# Side-chain swaps in a minibinder against a HEAT repeat protein

The starting design was a helical minibinder of 68 residues, set against a HEAT repeat domain-containing protein from Bacteroidaceae.

Target sequence: MEDFKKALEGALGRKYIDIIVEQVAGAPGRFDSLYALTRHEETKIAWRAAWACEKLSILLPSLLMDKREELMLRAMQCPHGGTRRLLLNILHHLPVLKPVNATFFDFCLEGMLSPAESASGQAVCMKLAYDICLEEPELTGELEAYLENMEPEYYTAAVQCARNNILKKIRK

Starting binder: SLESEDDADQPEDLRAGIRREAAQVQARDPELKEITEALGPIALADFLLEWQFEVENEDDAEGIDPGQ

Structure prediction before any mutation:
Amino acid sequence: MEDFKKALEGALGRKYIDIIVEQVAGAPGRFDSLYALTRHEETKIAWRAAWACEKLSILLPSLLMDKREELMLRAMQCPHGGTRRLLLNILHHLPVLKPVNATFFDFCLEGMLSPAESASGQAVCMKLAYDICLEEPELTGELEAYLENMEPEYYTAAVQCARNNILKKIRK
Amino acid sequence: SLESEDDADQPEDLRAGIRREAAQVQARDPELKEITEALGPIALADFLLEWQFEVENEDDAEGIDPGQ
């Protein structure tokens, strides 16, 4: 009977998202109704539904496993930065889809450099590109070149730290 | 301090920048001071990125323009 749409319309912070996450975790059959709202035409509803799904990708990743290809394509076409980051975070919490999608890898490389992406958006793109390289090591040289091309003054200290950490992992 | 060997490889100017970002977080959310002061630079950077992300989502939920 509870309508996730109504709860998401009235969400006043992350604790309301956490309540929805707890309800779905306790009744996984309700996941499909929440997931459908990630496509809602109202940006606030879609993005808040995606936020709940992002938390579920950590808690119950099995719910999202068969959504990976769809989420990857949606993230590449998503005009709303907040929703796009949430979809990318979901993918980061899940095993890399195989075979590796070269278009998605290029999307992540572009996103980690993009001034249109927030710092957290840049970081998740970088981490996803690294995850892909763990599955397809021949792509590592390209990622390293993109990371070395990042000019530090255009990025926050936190993003620079994430970059340096990934470079160290690559060069081990 | 919880600094690891990988944390020590971060340049000093970068570590200082991360601490400055953490100070801004602590000013907004004083309850986070103990946690953010306990983390090494790599873990603190990840915390700051996640915190910024969640704050932006909360601000949008309240109708506040996150445009900064």

The binder's fourth helix ran along the target. At one end, I42, A45 and L49 joined L14 and I18 of helix 2 around a largely nonpolar patch formed by target A157, A158 and C161. Further along, F53 lay against target R85 and L86, while N57 and D60 met target W51 and W47. Acidic binder residues formed salt bridges throughout: D6 and D9 with target K168, and D46, E54, E56 and E58 with target K127, K55, R85 and R14, respectively.

All structures and changes in binding described here were computed, not measured. Each candidate was made from the working design, the best one up to that point, and compared with it. Residues belong to the binder unless marked as the target's.

## E21R and E58Q

E21 in helix 2 hydrogen-bonded to the backbone of target A157, and E58 in helix 4 paired with target R14. Relative to the starting design, these swaps made the predicted interaction weaker. The candidate could not be placed reliably on the target, so no contacts explained the loss, and it was set aside.

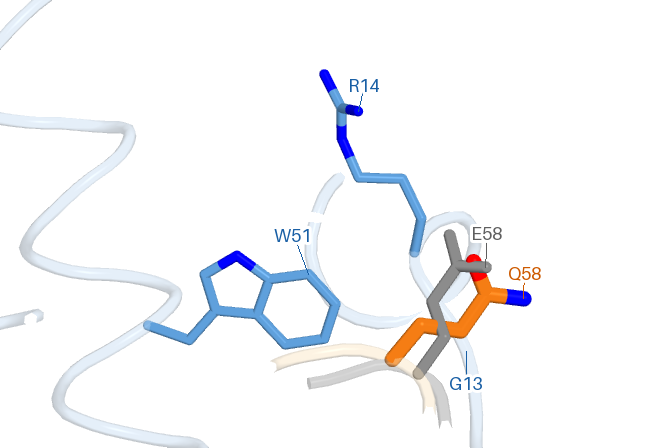
E58Q beside target G13, R14 and W51, with the old side chain gray, the new one orange and target residues blue. Here and below, any dashes link polar atoms that lie close in one sampled model; some don't hold up in repeat predictions, and the text doesn't count them.

## I18L and D60E

I18 in helix 2 rested on target A157 and C161, and D60 in helix 4 on target W47. Together the swaps yielded a far tighter predicted binder, which became the working design. L18 now also reached target A158, while E60 kept the tryptophan contact and hydrogen-bonded to target H80. Leucine's different branching and glutamate's extra length may both have improved the fit, though their shares could not be separated.

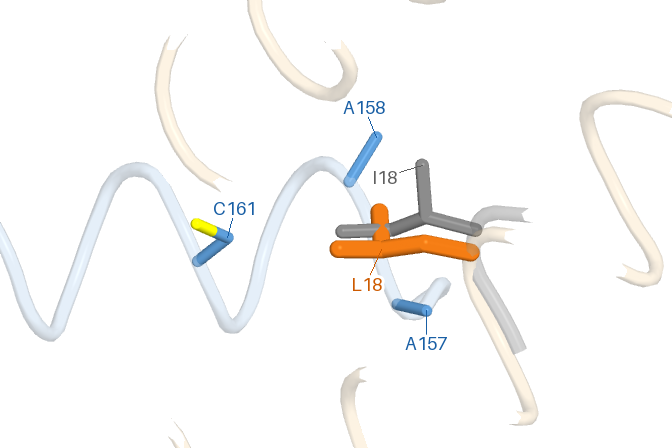
I18L with target A157, A158 and C161.

## I42T and N57S

In helix 4, I42 touched target N165, while N57 lay against target W47 and W51 and hydrogen-bonded to target R85. Adding these swaps was expected to leave binding about the same, and neither was kept. T42 formed a hydrogen bond with target N165, but S57 only grazed target W47. A polar gain at one site may have offset lost contact at the other.

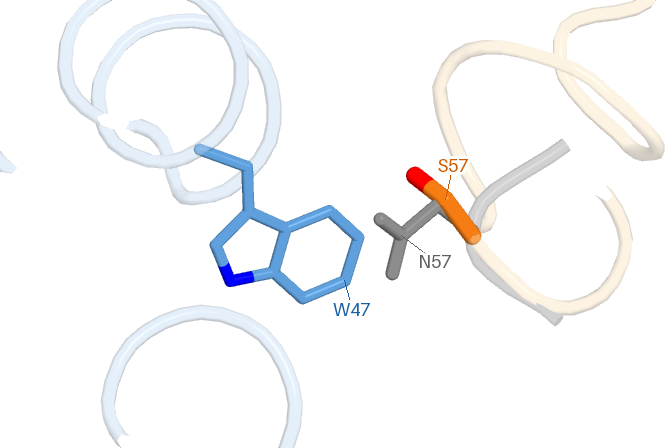
N57S near target W47, with the old binder laid onto the new pose.

## A45Y

The methyl group of A45, in helix 4, sat against target A158 and C161. With tyrosine there, the candidate was predicted to bind less avidly than the working design. Y45 added contact with target A162 and a hydrogen bond to target N165, but I42 lost its contact with that asparagine, and D6 its packing against target K168. The ring probably made room for itself at the expense of other contacts. Alanine stayed.

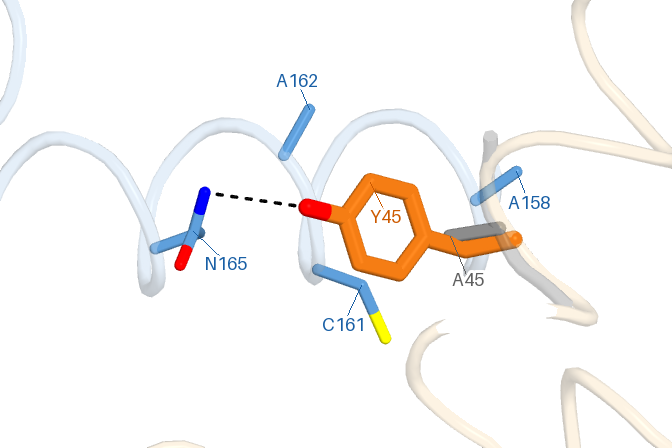
A45Y among target A158, C161, A162 and N165.

## L18G and E58K

L18 covered target A157, A158 and C161, and E58 formed a salt bridge with target R14. These swaps made the modelled interaction far weaker and were dropped. G18 scarcely reached target A157, K58 put a positive charge beside target R14, and Q10 and L14 also lost contacts. Stripping the nonpolar patch of its cover was a likely cause, perhaps compounded by repulsion and by glycine's tendency to loosen helices.

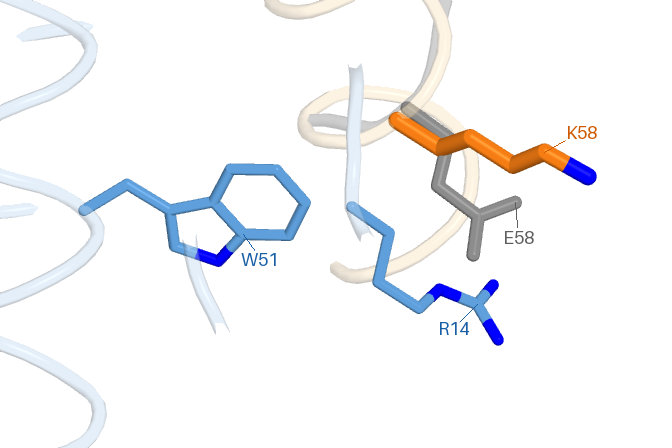
E58K beside target R14 and W51.

## L18V and E21N

Next to the patch covered by L18, E21 hydrogen-bonded to the backbone of target A157 and A158. Shortening both side chains yielded a far looser predicted binder, so both were left as before. V18 touched only target A157, and N21 made no lasting contact. The shorter pair apparently could not span the gap between helix 2 and the target.

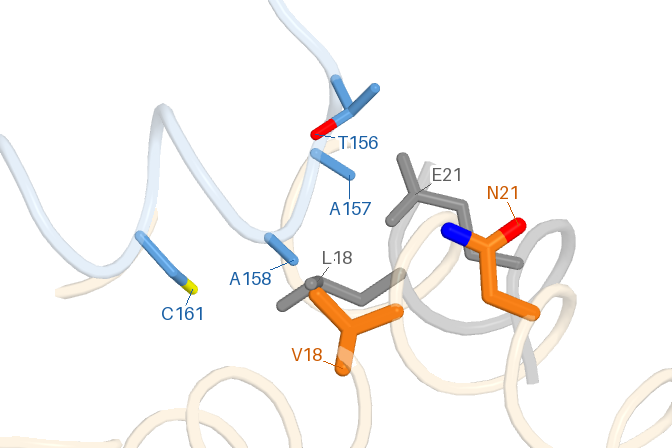
L18V and E21N with target T156, A157, A158 and C161.

## L14Q and N57S

L14 in helix 2 lay on target A157, Q160 and C161, and N57 met target W47, W51 and R85. Adding these swaps was predicted to weaken binding, and neither was retained. Q14 only skimmed the surface, while S57 still reached target W51 and R85. Since N57S had been tolerated in another pairing, lost nonpolar packing at position 14 was the likelier, though unproven, cause.

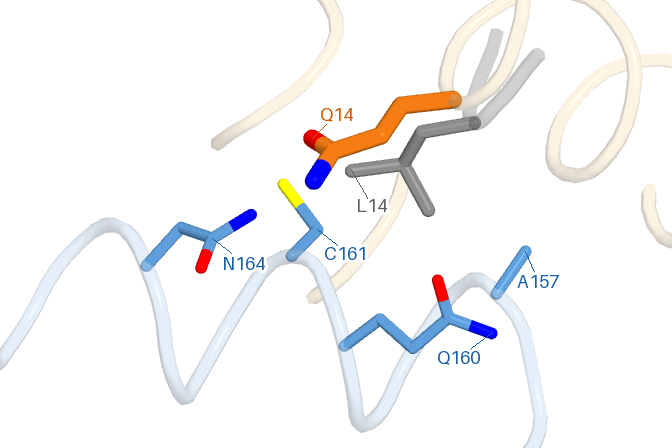
L14Q with target A157, Q160, C161 and N164.

## L14Q and L49G

This candidate replaced both L14, on target A157, Q160 and C161, and L49, which extended from helix 4 to target A119, A123 and A158. It was expected to bind far less avidly than the working design and was discarded. No dependable bound arrangement emerged, so contacts could not be assigned. Removing two leucines plausibly deprived both helices of their footing.

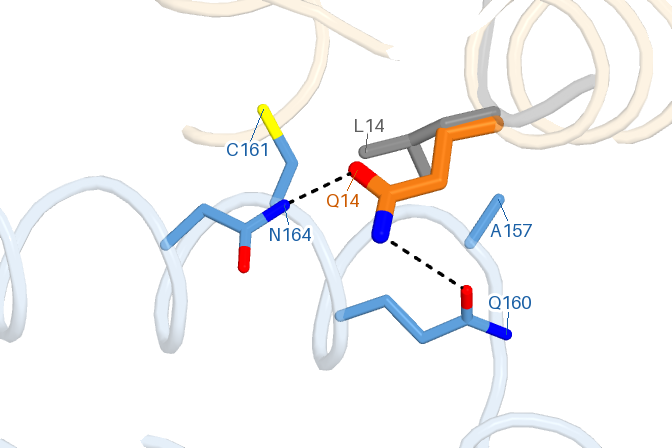
L14Q shown against target A157, Q160, C161 and N164.

## E50R

E50 in helix 4 had no persistent partner on the target. Relative to the working design, arginine made the computed interaction stronger, and it was carried forward. R50 formed a salt bridge with target E54, although it also came close to the like charge of target K55, and N57 lost its hydrogen bond to target R85. Matching an acidic spot on a mostly basic surface apparently outweighed those costs.

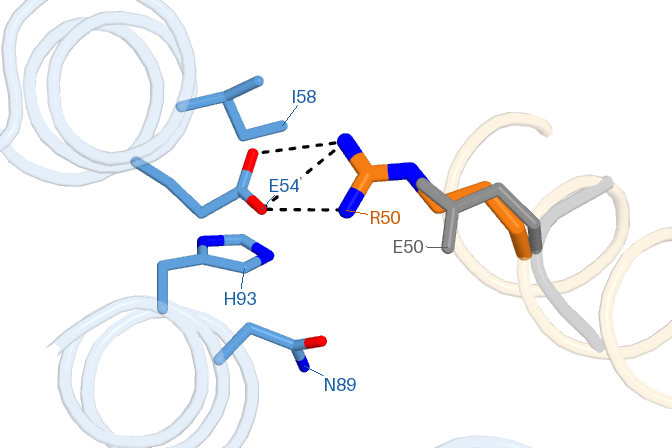
E50R with target E54, I58, N89 and H93.

## Q10V and L14I

Q10, in the loop before helix 2, touched target C161, and L14 touched target A157, Q160 and C161. The swaps yielded a tighter predicted binder, and both entered the working design. V10 lay against target C161, and I14 against target Q160 and C161. Neither gained a partner, so the contacts alone did not explain the improvement. Compact nonpolar groups may have suited the cysteine's surroundings better.

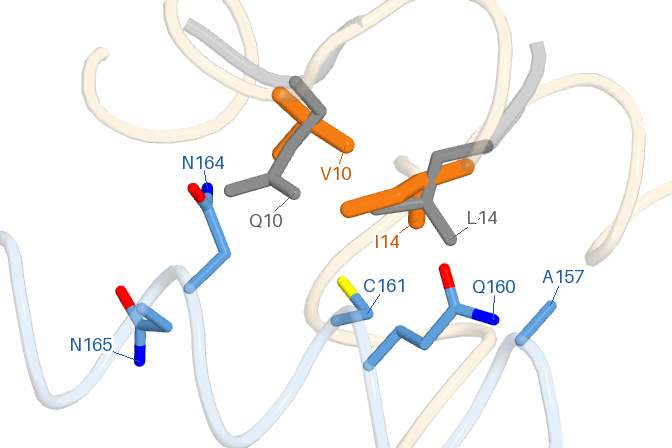
Q10V and L14I with target A157, Q160, C161, N164 and N165.

## L18K and Q52R

L18 occupied the target's nonpolar patch, and Q52 in helix 4 hydrogen-bonded to the backbone of target S120. Adding the two basic residues was expected to make binding far weaker, and they were rejected. K18 touched the same residues as leucine had, while R52 found no stable partner. Burying a charge against alanines and cysteine was probably costly, and the lost hydrogen bond may have added to the penalty.

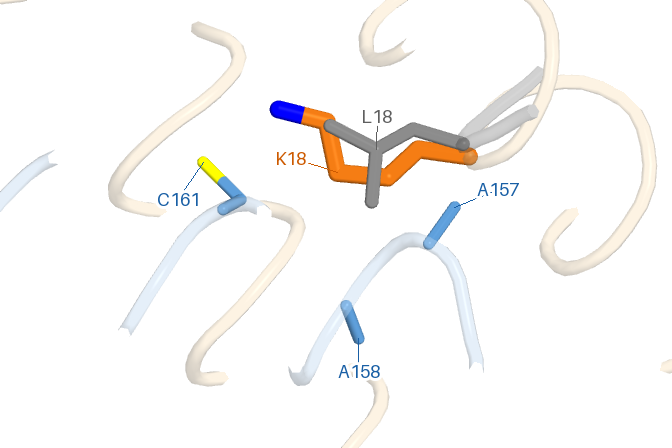
L18K with target A157, A158 and C161.

## D6R and E21M

D6 in helix 1 paired with target K168 and K172, and E21 bonded to the backbone of target A157 and A158. The candidate was predicted to bind about as avidly as the working design, which stayed in place. R6 made only glancing contacts and D9 lost its salt bridge, but M21 settled against target T156, A157 and A158. Methionine's packing may have compensated for the polar losses.

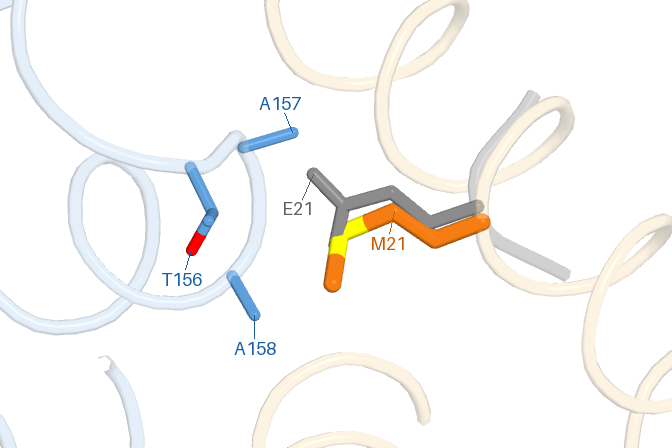
E21M with target T156, A157 and A158.

## D46S and E60L

In helix 4, D46 paired with target K127, while E60 touched target W47 and hydrogen-bonded to target H80. These swaps made the modelled interaction neither clearly stronger nor weaker and were not adopted. S46 hardly reached the lysine, and L60 kept only the tryptophan contact. The two polar links may have been worth little, as often happens where water competes for them.

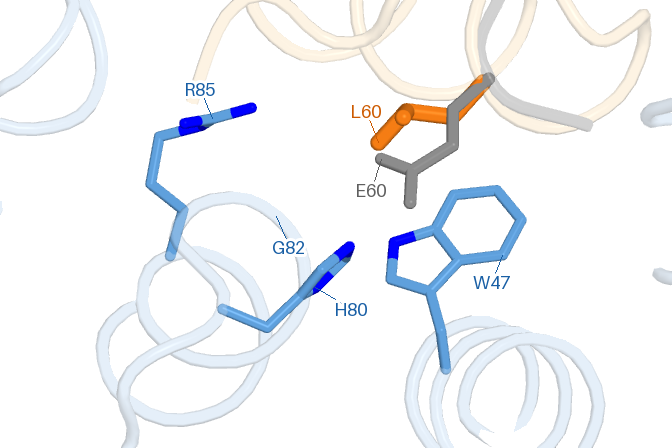
E60L with target W47, H80, G82 and R85.

## N57L and E58R

N57 rested on target W47 and W51, and E58 paired with target R14. The swaps yielded a binder computed to be roughly equivalent to the working design, which was retained. L57 added contact with target L86, whereas R58 merely brushed target R14 and W51, and binder E54 lost its bridge to target K55. Extra nonpolar packing may have balanced the lost charge pairs.

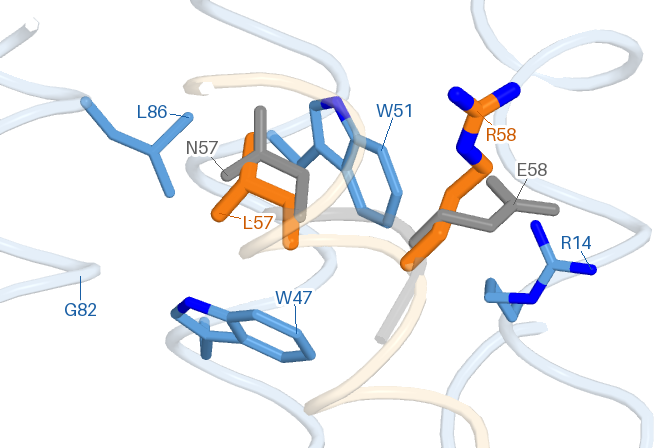
N57L and E58R with target R14, W47, W51, G82 and L86.

## I42V

I42 leaned on target N165. Trimming it to valine was predicted to make little difference to binding, and isoleucine stayed. V42 preserved the contact, suggesting that the extra carbon was dispensable. D6 lost its bridges to target K168 and K172 without evident cost.

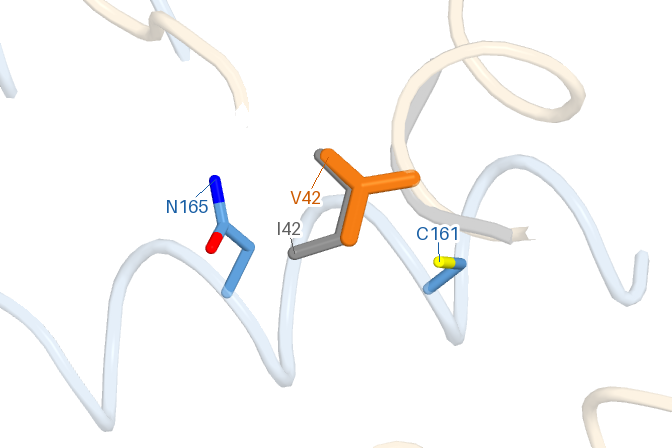
I42V beside target C161 and N165.

## A45F and A61F

A45 faced target A158 and C161. Further along helix 4, A61 touched target W47 and W51, and its backbone hydrogen-bonded to target R48. With phenylalanine at both sites, the candidate was expected to bind less avidly, and it was set aside. F45 also reached target A162 and N165, while F61 spread over target L12, G13, R14, I17, R48 and W51 without the backbone bond. Crowding at position 45 would agree with the tyrosine result, but either ring could have contributed.

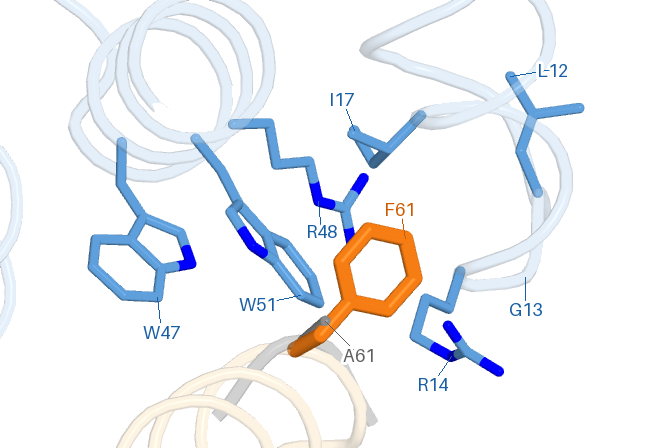
A61F among target L12, G13, R14, I17, W47, R48 and W51.

## Q68M

Q68, at the binder's C-terminus, made only faint contact with target G81. Relative to the working design, methionine left the predicted interaction essentially unchanged and was not kept. M68 had no regular partner, so this loop position probably contributed little.

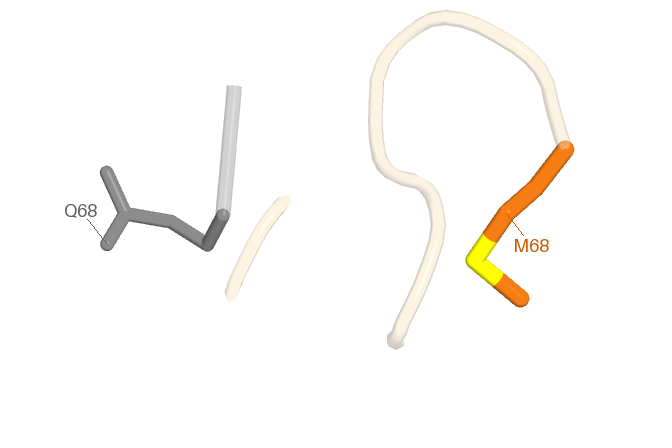
Q68M with the old binder laid onto the new pose and no target residue near enough to draw.

## E60M

E60 lay against target W47 and hydrogen-bonded to target H80. Methionine yielded a binder of about equal predicted affinity, so glutamate remained. M60 touched both rings without the hydrogen bond, suggesting that packing could serve as well as a polar link here.

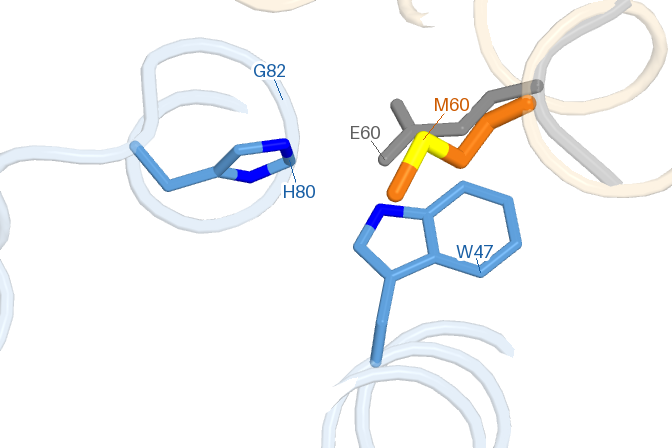
E60M with target W47, H80 and G82.

## E5R

E5 in helix 1 had no sustained contact with the target. Reversing its charge was expected to leave binding much the same, and the swap was not carried forward. R5 likewise found no partner, probably being too remote to matter, although D6 lost its bridge to target K172.

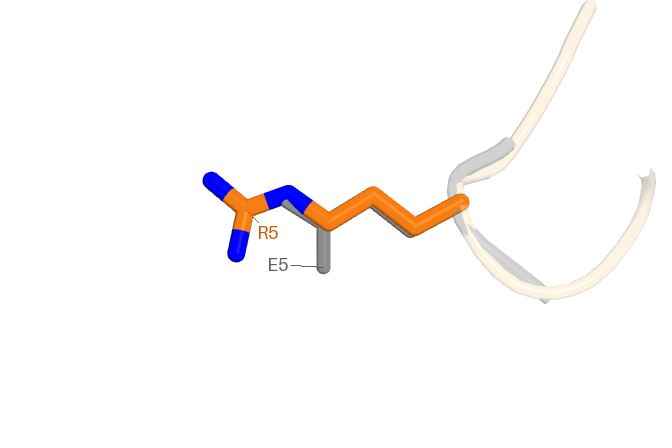
E5R, with no target residue close enough to be shown.

## The resulting design

The best design overall carried Q10V, L14I, I18L, E50R and D60E. It was predicted to bind far more strongly than the start, through a confidently modelled interface.

Final binder: SLESEDDADVPEDIRAGLRREAAQVQARDPELKEITEALGPIALADFLLRWQFEVENEDEAEGIDPGQ

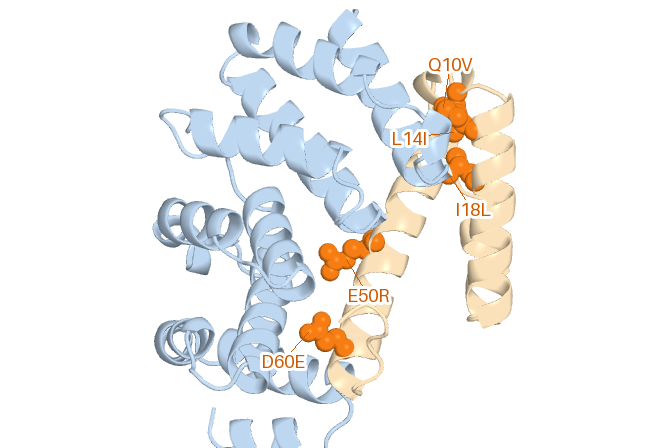
The whole final complex, with the target pale blue, the binder pale orange and side chains that differ from the start as orange spheres.

## What the target asked of a binder

The predictions favored closely fitted nonpolar side chains around target A157, A158 and C161: valine at binder position 10, isoleucine at 14, leucine at 18 and 49, and a small alanine at 45. Candidates that shortened or charged position 18, made 14 polar or removed the side chain at 49 all fared worse, though each carried a second swap. Both candidates with an aromatic ring at 45 also fell behind, despite the ring's wider reach.

Along helix 4, the clearest single gain came from arginine at 50, opposite target E54. F53 lay against target R85 and L86 but was never varied. Position 60, beside target W47, accepted glutamate, methionine and, in a paired swap, leucine. Acidic residues complemented the target's lysines and arginines, yet the salt bridges from 6, 46 and 58 could each be lost in some setting without a net predicted penalty. Positions 5, 42 and 68 tolerated the swaps tried.

Overall, the predictions favored keeping the nonpolar patch snugly covered and matching charges locally, while avoiding gaps, buried charge and excess bulk over that patch.